Reading a nanobody interface with heat shock protein 15

How does a binder grip a surface where charged and oily side chains sit side by side? This largely helical site on heat shock protein 15, from Pseudomonadota, mixes lysine, arginine and glutamate with aliphatic and aromatic residues. Covering the oily parts can also strip water from the charges, a cost that has to be repaid.

Target sequence: MERIDKWLWAARFFKTRTLAKKMVEQGKIKVDGQKCKPSRNIAIGNHISIKKNDQLWEVKVLQMAEKRGSATIAQTLYEETAESIKNRESAILLSKMEYHSTPKPDKRPTKKQRRDIKSFKSQG

Starting nanobody sequence: QVQLQESGGGLVQAGGSLRLSCTTSGRTFSNLIMSWFRQAPGEEREFVGAIAKLSGSTYYADSVKGRFTISRDNAKNTFYLQMNSLKTEDTAVYYCAADVLFPFDPTGGYKFYWGQGTQVTVSS

Folding the sequences together gives this model.
Amino acid sequence: MERIDKWLWAARFFKTRTLAKKMVEQGKIKVDGQKCKPSRNIAIGNHISIKKNDQLWEVKVLQMAEKRGSATIAQTLYEETAESIKNRESAILLSKMEYHSTPKPDKRPTKKQRRDIKSFKSQG
Amino acid sequence: QVQLQESGGGLVQAGGSLRLSCTTSGRTFSNLIMSWFRQAPGEEREFVGAIAKLSGSTYYADSVKGRFTISRDNAKNTFYLQMNSLKTEDTAVYYCAADVLFPFDPTGGYKFYWGQGTQVTVSS
């Protein structure tokens, strides 16, 4: 078993353990649907909800970690739920619709640039 | 990480049809949106359309609406671009791309992966 704040840091959801603790205290993290303290012990099979940057992540704990390893190791600690992934893909698709439908702000373009205005700025 | 491979390009007469394939490998949970882009020689890359992997929702550029259809076969980790009523102006290298939110760095935003491209040539 492992503290939720340590696990969140080891899984790379937050850059520091202090930030992970702060986010748990602010109620941004739930374990199996319930708010918790940063000292809450978690186990394999628990479902962690993480509210960050206006997105809701839901993951299943697959492994414990004693320390913060590489990004490759961190991704082995959990599996994101299908519903969590589906919700995030809807947000990304909406963003693409807005990006490719909106004229980019610019100085007055040439004739060629007017026909290509949607592609004027590089896409990210 | 995600790897993408396009196939199905070639030479086709104007008015004809062609189907491109994009096969993904790696963690399937991390490729949320698949997009098609194209680039003609000397031109900027142009967005063609996108599909959400789990929901199947699609979005198309105005220049291809009604002629092109994007679909997926999640069991094969494969995405398709069906191109009908082809015009010489559709001649380009076609790229598939994947939008993913990196699971091990959720604060880093979305990551965009490119395929290597496949040539489509539409002759008169």
């Amino acid at each position: 078993m492992e503290r939720i704040d340590k696990w969140l840091w080891a899984a790379r959801f937050f850059k520091t353990r202090t930030l992970a603790k702060k986010m748990v205290e602010q109620g941004k993290i739930k374990v199996d649907g319930q708010k918790c303290k940063p000292s809450r012990n978690i186990a394999i099979g628990n479902h962690i909800s993480i509210k960050k940057n206006d997105q809701l992540w839901e993951v299943k704990v697959l492994q414990m970690a004693e320390k913060r390893g590489s990004a490759t190791i961190a991704q082995t600690l959990y599996e994101e739920t299908a519903e969590s992934i589906k919700n995030r893909e809807s947000a990304i698709l909406l963003s693409k619709m807005e990006y490719h439908s909106t004229p980019k702000p610019d100085k007055r373009p040439t004739k060629k640039q007017r026909r290509d205005i949607k592609s004027f700025k590089s896409q990210g | 990480q995600v790897q993408l491979q396009e196939s199905g390009g070639g030479l086709v007469q104007a008015g004809g049809s062609l189907r491109l394939s994009c096969t993904t490998s790696g963690r399937t949970f991390s490729n949320l949106i698949m997009s098609w882009f194209r680039q003609a020689p000397g031109e900027e890359r142009e967005f063609v359309g996108a599909i959400a992997k789990l929901s199947g929702s699609t979005y198309y550029a105005d220049s291809v609406k009604g002629r092109f259809t994007i679909s997926r076969d999640n069991a094969k980790n494969t995405f398709y671009l069906q191109m009908n009523s082809l015009k010489t102006e559709d001649t380009a290298v076609y790229y598939c791309a994947a939008d993913v939110l990196f699971p091990f760095d959720p604060t880093g935003g979305y990551k965009f992966y490119w395929g290597q491209g496949t040539q489509v040539t539409v002759s008169s």

Every structure and every effect on binding here is computed, so each is at best a plausible estimate and none is a measurement. Residues are numbered sequentially along each chain, without an antibody numbering scheme. Mutations are always in the binder, whose variable loops are CDR1, CDR2 and CDR3, and each mutant is made from the running best and compared with it.

1. What happens when F104D trades an aromatic ring in CDR3 for a small acid? Result: predicted affinity increases, and this mutant becomes the running best. Phe104 lay against the target's Ala71 and Gln75, whereas Asp104 only grazes the target's Arg12 and Ala71. The binder repositions, bringing its Pro106 onto that arginine. A negative charge near the arginine may be worth more than the ring's packing.

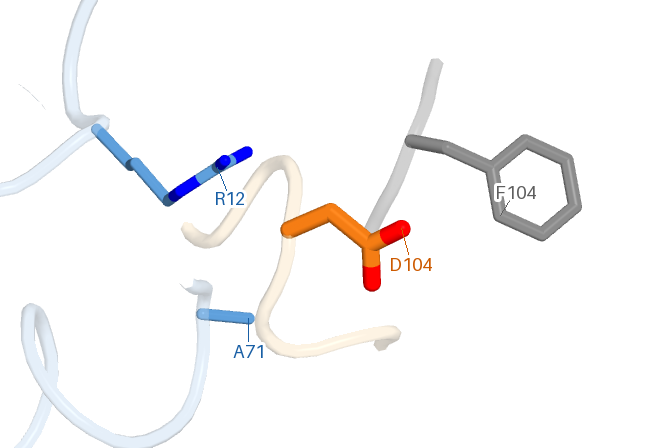
F104D near target Arg12 and Ala71, with the old binder laid onto the new pose; the old side chain is gray, the new one orange and the target's residues blue. Here and below, any dashes link polar atoms that lie close in one sampled model; the text follows the consensus of the predictions, so the two can differ.

2. How do glutamines fare in CDR1 and CDR3, with N31Q and G108Q? Result: the mutant underperforms in silico. Gln31 keeps the hydrogen bond that Asn31 made to target Arg88, but Gln108 gives up glycine's light touch on target Asn53 and Gln55. As the pose changes, the binder's Thr107 loses its hydrogen bond to target Lys52 and its packing against target Trp57. That hints at a disturbed CDR3, although the mutations are not tested apart.

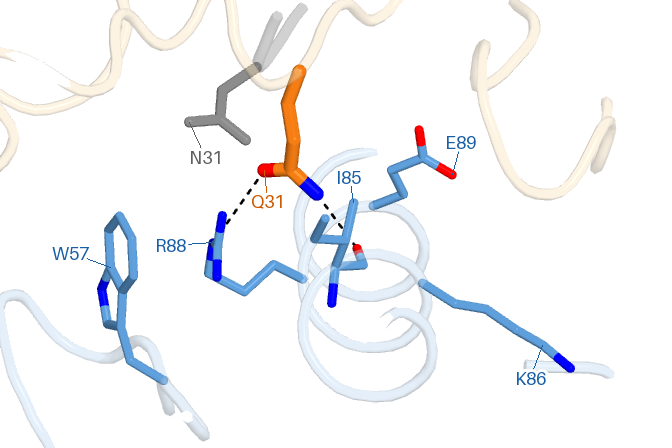
N31Q, with target Trp57, Ile85, Lys86, Arg88 and Glu89.

3. What does G108N do alone in CDR3? Result: predicted affinity is lower. Asn108 finds no lasting partner where glycine brushed target Asn53 and Gln55. The binder moves, and a new salt bridge from its Glu44 to target Lys104 does not make up the difference. Glycine permits backbone angles that most residues resist, and the loop may depend on that freedom.

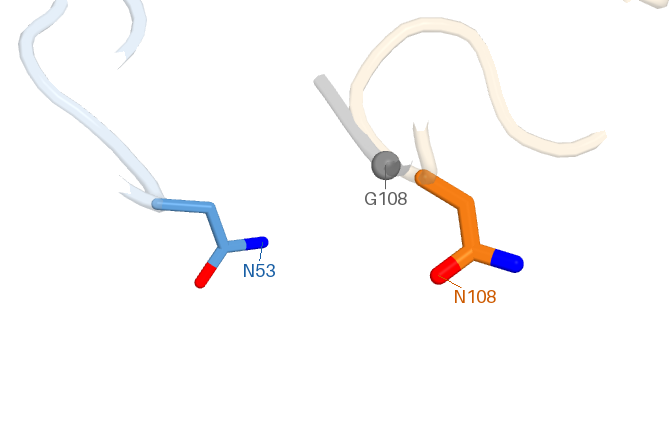
G108N beside target Asn53.

4. What if the neighboring CDR3 positions grow bulkier, through T107I and G109Y? Result: the calculation strongly disfavors the mutant and cannot place it reliably on the target. In the running best, Thr107 nestles against target Phe13, Lys52 and Trp57, hydrogen bonding to the lysine and to the phenylalanine's backbone, while Gly109 skims target Gln55. Isoleucine has no hydroxyl, and tyrosine needs far more room than glycine. Either change could unseat the loop.

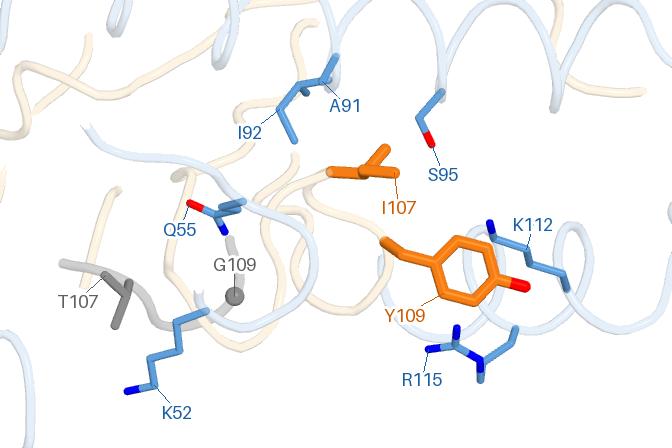
T107I and G109Y laid onto the earlier design's pose, with target residues including Lys52, Gln55, Ile92 and Ser95.

5. And what of a polar replacement at the same threonine, T107D? Result: the modelled interface deteriorates. Asp107 retains only a faint contact with target Asn53 in place of threonine's hydrogen bonds and packing, and the binder's Pro106 slides off target Arg12 and Phe13. A charged aspartate side chain cannot donate a hydrogen bond and has no methyl group, so polarity alone seems insufficient here.

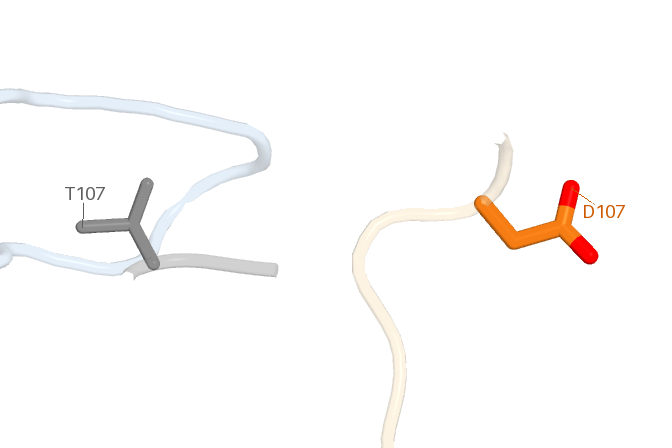
T107D, with the old binder laid onto the new pose and no target residue near enough to draw.

6. How does CDR3 respond when G108S and G109E replace its adjacent glycines? Result: predicted affinity decreases. Ser108 settles against target Asn53, but Glu109 has no stable partner, and in the altered pose the binder's Pro106 again leaves target Arg12 and Phe13. Every replacement of Gly108 has accompanied a loss, which fits a role in shaping the loop, though the glutamate may contribute here.

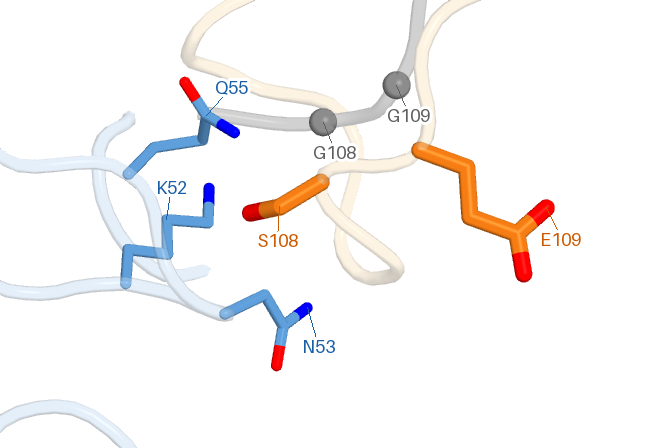
G108S and G109E, with target Lys52, Asn53 and Gln55.

7. What follows from M34V in CDR1 together with S55T in CDR2? Result: predicted affinity is far lower, and no trustworthy complex emerges. Ser55 had hydrogen bonded to target Glu89 through both backbone and side chain, while Met34 had no consistent target contact. Threonine's extra methyl might crowd those bonds, or valine might alter the internal support of CDR1. This pair cannot tell us which.

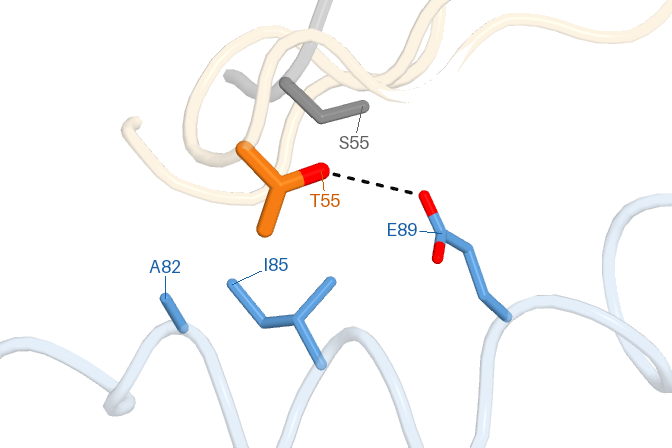
S55T, with target Ala82, Ile85 and Glu89.

8. What if D104T puts a neutral side chain at this CDR3 position? Result: the mutant underperforms in silico by a wide margin. Thr104 packs against target Arg12, Ala74, Gln75 and Tyr78, where aspartate made only glancing contact, but the pose moves and the binder's Leu101 leaves target Trp57. Phenylalanine and threonine both pack more than aspartate and both fare worse, suggesting that charge matters more than packing here.

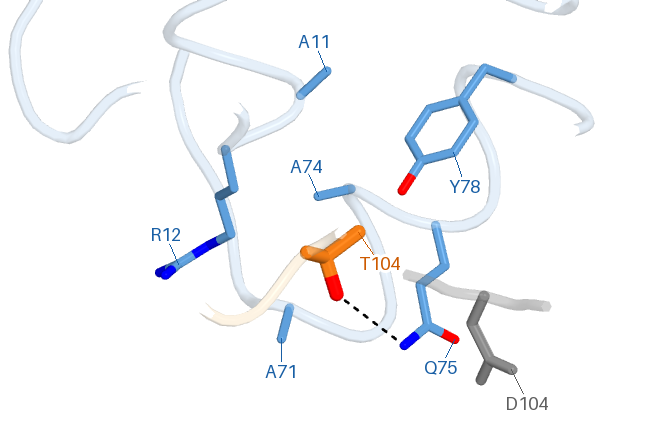
D104T, with the old binder laid onto the new pose, among target Ala11, Arg12, Ala71, Ala74, Gln75 and Tyr78.

9. Where do Y59F in CDR2 and P106D in CDR3 take us? Result: predicted affinity is essentially unchanged, and neither mutation is kept. Phe59 preserves tyrosine's contact with target Met97 and adds target His100. Asp106 exchanges proline's packing against target Arg12, Phe13 and Trp57 for a salt bridge to that arginine. Gains and losses may simply cancel.

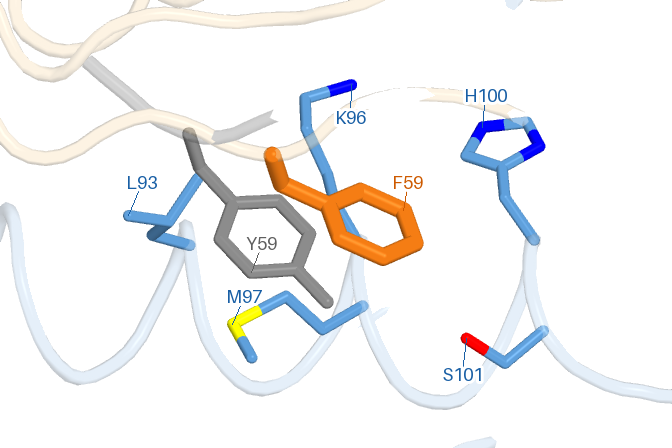
Y59F, with target Leu93, Lys96, Met97, His100 and Ser101.

10. What about N31L and S35E, both in CDR1? Result: the modelled interface improves, and both mutations join F104D in the running best. Leu31 gives up asparagine's hydrogen bond to target Arg88 and finds no steady replacement. Glu35 forms a salt bridge with target Lys96, which serine scarcely reached. The binder also shifts so that its Leu32 rests on target Arg88, Glu89 and Ile92. The salt bridge is a tempting explanation, but this mutant alone cannot assign the credit.

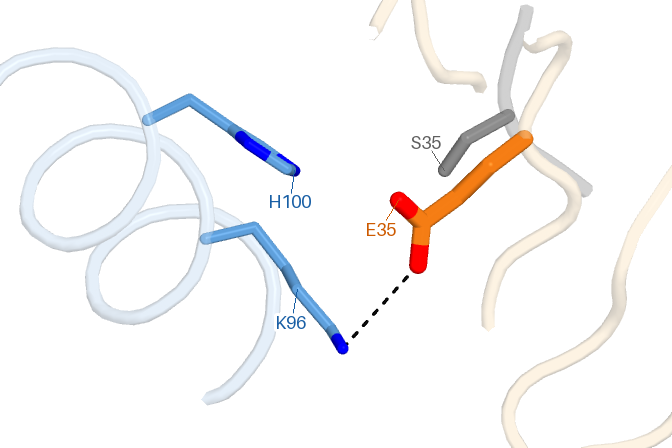
S35E, with target Lys96 and His100.

11. What if F29N removes a ring from CDR1 while L54F adds one to CDR2? Result: the calculation has no clear preference, so the running best stands. Asn29 grazes target Gln75 just as phenylalanine did. Phe54 covers target Ala82, Ile85 and Lys86 as leucine did, and keeps the backbone hydrogen bond to target Glu89. This patch of helix appears to accept different hydrophobic shapes.

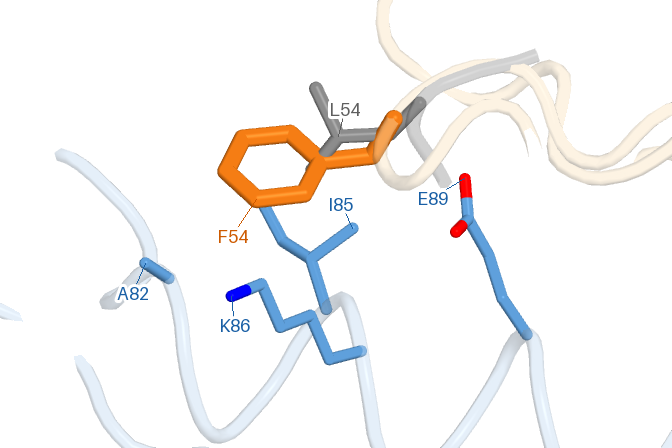
L54F, with target Ala82, Ile85, Lys86 and Glu89.

12. How does a more polar CDR2 fare, with L54E and Y59N? Result: predicted affinity decreases sharply. Glu54 still meets target Ile85, Lys86 and Glu89 but loses target Ala82, while Asn59 stays against target Met97. In the shifted pose, the binder's Leu32 parts from target Arg88. An acid so near the target's Glu89 may be repelled, and asparagine offers methionine less surface than a ring does, so either mutation could be responsible.

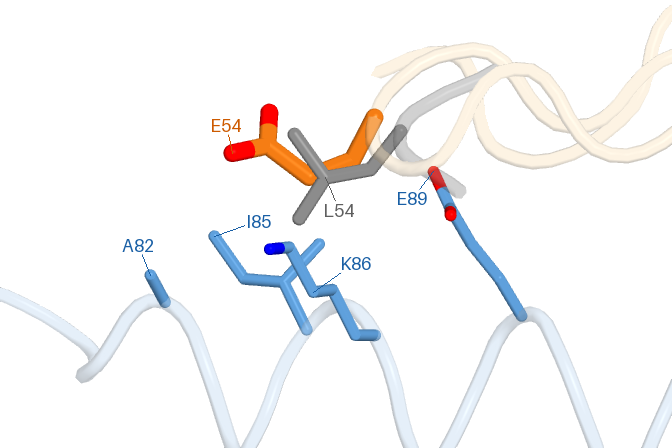
L54E, with target Ala82, Ile85, Lys86 and Glu89.

13. And a more aromatic CDR2, with S55Y and S57F? Result: the mutant is disfavored by the calculation. Tyr55 hydrogen bonds to the backbone of target Ala82 but forfeits serine's side-chain bond to target Glu89, and the binder's Leu54 lifts off target Ala82 and Lys86. Phe57, like the serine before it, only skims the surface around target Leu93. The added bulk seems to displace useful contacts while burying little.

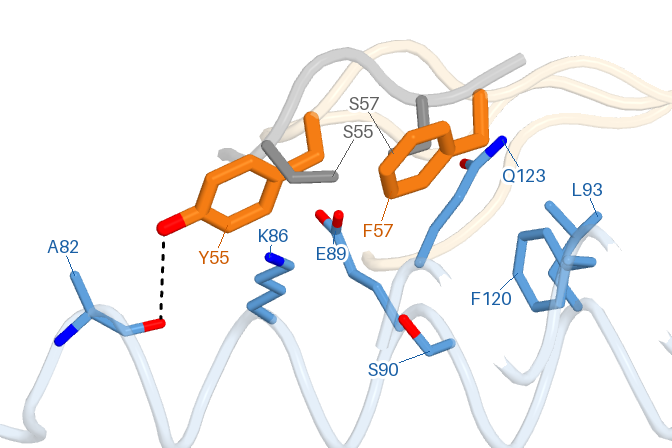
S55Y and S57F, with target residues including Ala82, Lys86, Glu89, Ser90 and Leu93.

14. Does moving a side-chain branch in CDR2, with L54I, make a difference? Result: predicted affinity holds about level, and leucine stays. Ile54 packs against target Ile85, Lys86 and Glu89, no longer reaching target Ala82, and its backbone bond to the glutamate survives. Similar size and oiliness probably allow it to do much the same job.

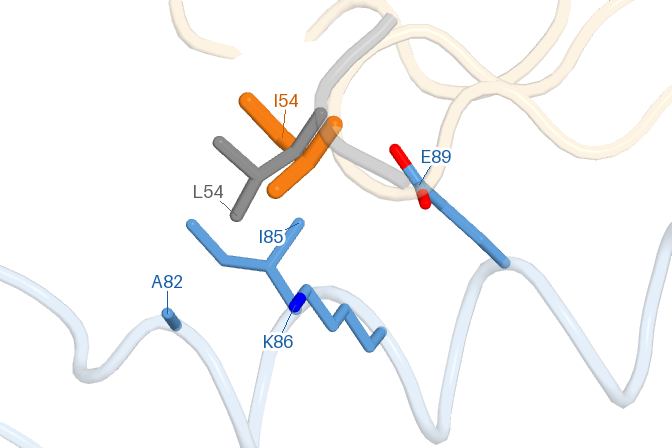
L54I, with target Ala82, Ile85, Lys86 and Glu89.

15. What happens when E35S returns this CDR1 position to serine? Result: the mutant outperforms the running best in silico and takes its place. The salt bridge to target Lys96 disappears, leaving Ser35 in marginal contact, while the binder's Ile33 now packs against that lysine. Because the binder's Asp99 already pairs with it, another acid may cost more in lost hydration than it returns. This also isolates N31L as the helpful mutation in mutant 10, although Leu31 showed no steady contact there to explain why.

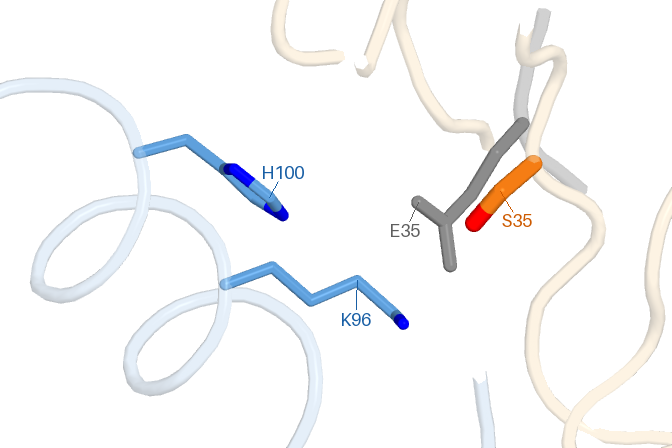
E35S, with target Lys96 and His100.

16. With Ser35 restored, does L54I in CDR2 behave any differently? Result: the modelled interface is again about as good as before, and the mutation is not carried forward. Isoleucine once more trades packing against target Ala82 for target Glu89, keeping the other contacts and the backbone hydrogen bond. Agreement in both backgrounds supports a tolerance for shape at this position.

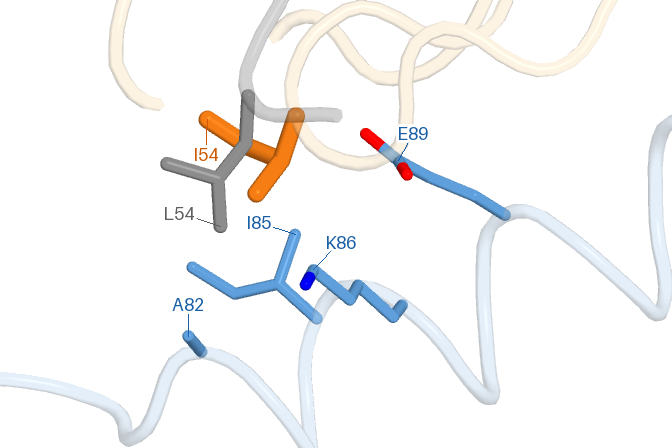
L54I in the Ser35 binder, with target Ala82, Ile85, Lys86 and Glu89.

17. What does a positive charge in CDR3, from L101R, bring? Result: predicted affinity is much lower. Leu101 lay against target Gln55, Trp57 and Arg88. Arg101 keeps the tryptophan contact and gains a salt bridge to target Glu80, but it also sits close to the like charge of target Arg88. Nearby, the binder's Pro103 loses its backbone hydrogen bond to target Lys52. Repulsion and lost contacts plausibly outweigh the new ion pair.

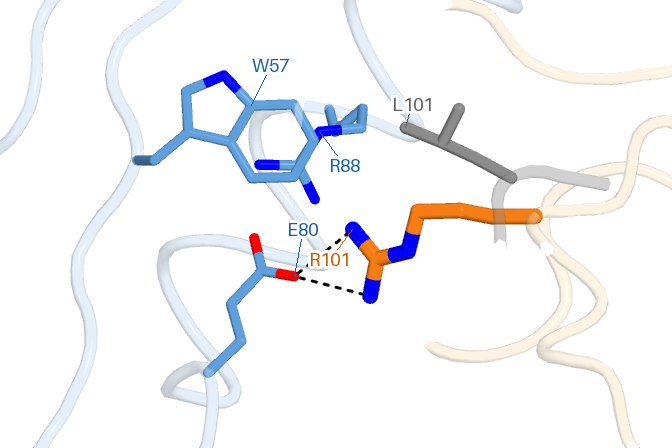
L101R, with the old binder laid onto the new pose, beside target Trp57, Glu80 and Arg88.

18. What if D99P places a proline near the start of CDR3? Result: the mutant is heavily disfavored by the calculation, which finds no dependable binding arrangement. Asp99 had packed against target Ile92 and formed a salt bridge with target Lys96. Proline removes the charge, lacks a backbone NH and restricts the chain, so the loss may reflect loop shape as well as the missing salt bridge.

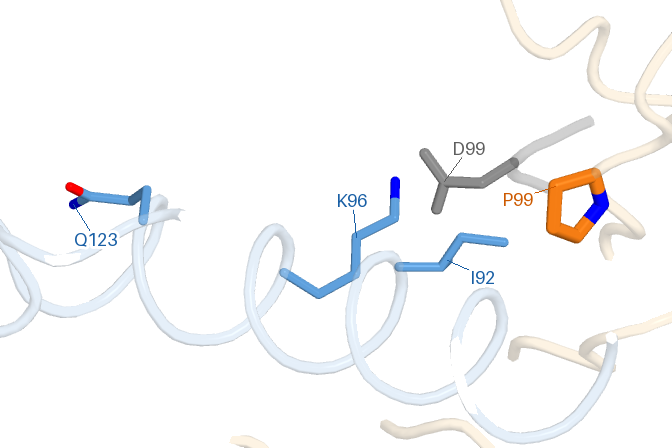
D99P, with target Ile92, Lys96 and Gln123.

The best design overall is mutant 15, which differs from the start by N31L and F104D. Its predicted affinity is far higher than that of the starting nanobody, and its interface is modelled with confidence.

Final sequence: QVQLQESGGGLVQAGGSLRLSCTTSGRTFSLLIMSWFRQAPGEEREFVGAIAKLSGSTYYADSVKGRFTISRDNAKNTFYLQMNSLKTEDTAVYYCAADVLFPDDPTGGYKFYWGQGTQVTVSS

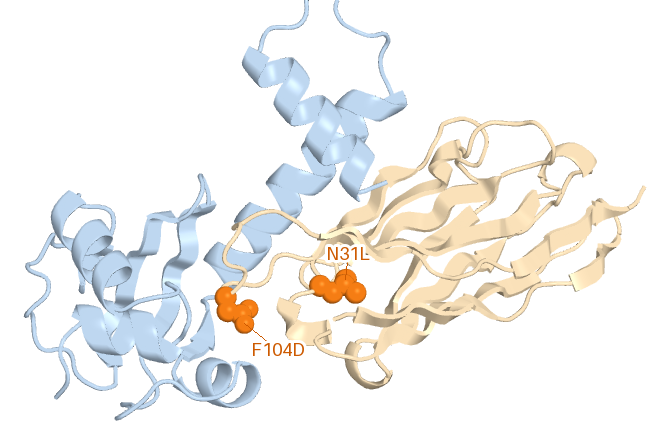
The whole final complex, with the target pale blue, the binder pale orange and the side chains that differ from the start as orange spheres.

So what does this target want from a binder? Along the helix that runs through target Ala82 to His100, the predictions favor hydrophobic cover from the binder's Leu32, Ile33, Phe47, Leu54 and Tyr59. Position 54 accepts isoleucine and apparently phenylalanine. Within that cover, target Glu89 takes hydrogen bonds from the CDR2 backbone and from the small side chain of the binder's Ser55. In CDR1, leucine is favored over asparagine at 31, and serine over glutamate at 35.

In CDR3, the predictions favor acids in particular places: in the final model, Asp99 pairs with target Lys96 and Asp104 with target Arg12. The binder's nonpolar Leu101 and Pro103 cover target Trp57, and its Tyr110 spans target Gln55 and Ile92. Threonine at 107 and glycine at 108 are preferred to the alternatives tried.

The calculations argue against arginine at binder position 101, proline at 99 and the neutral residues tried at 104. With less certainty, because those mutations came in pairs, they also argue against enlarging Ser55 or Gly109 and against making positions 54 and 59 more polar. An added contact or salt bridge does not by itself raise predicted affinity, so each must be weighed against what it displaces.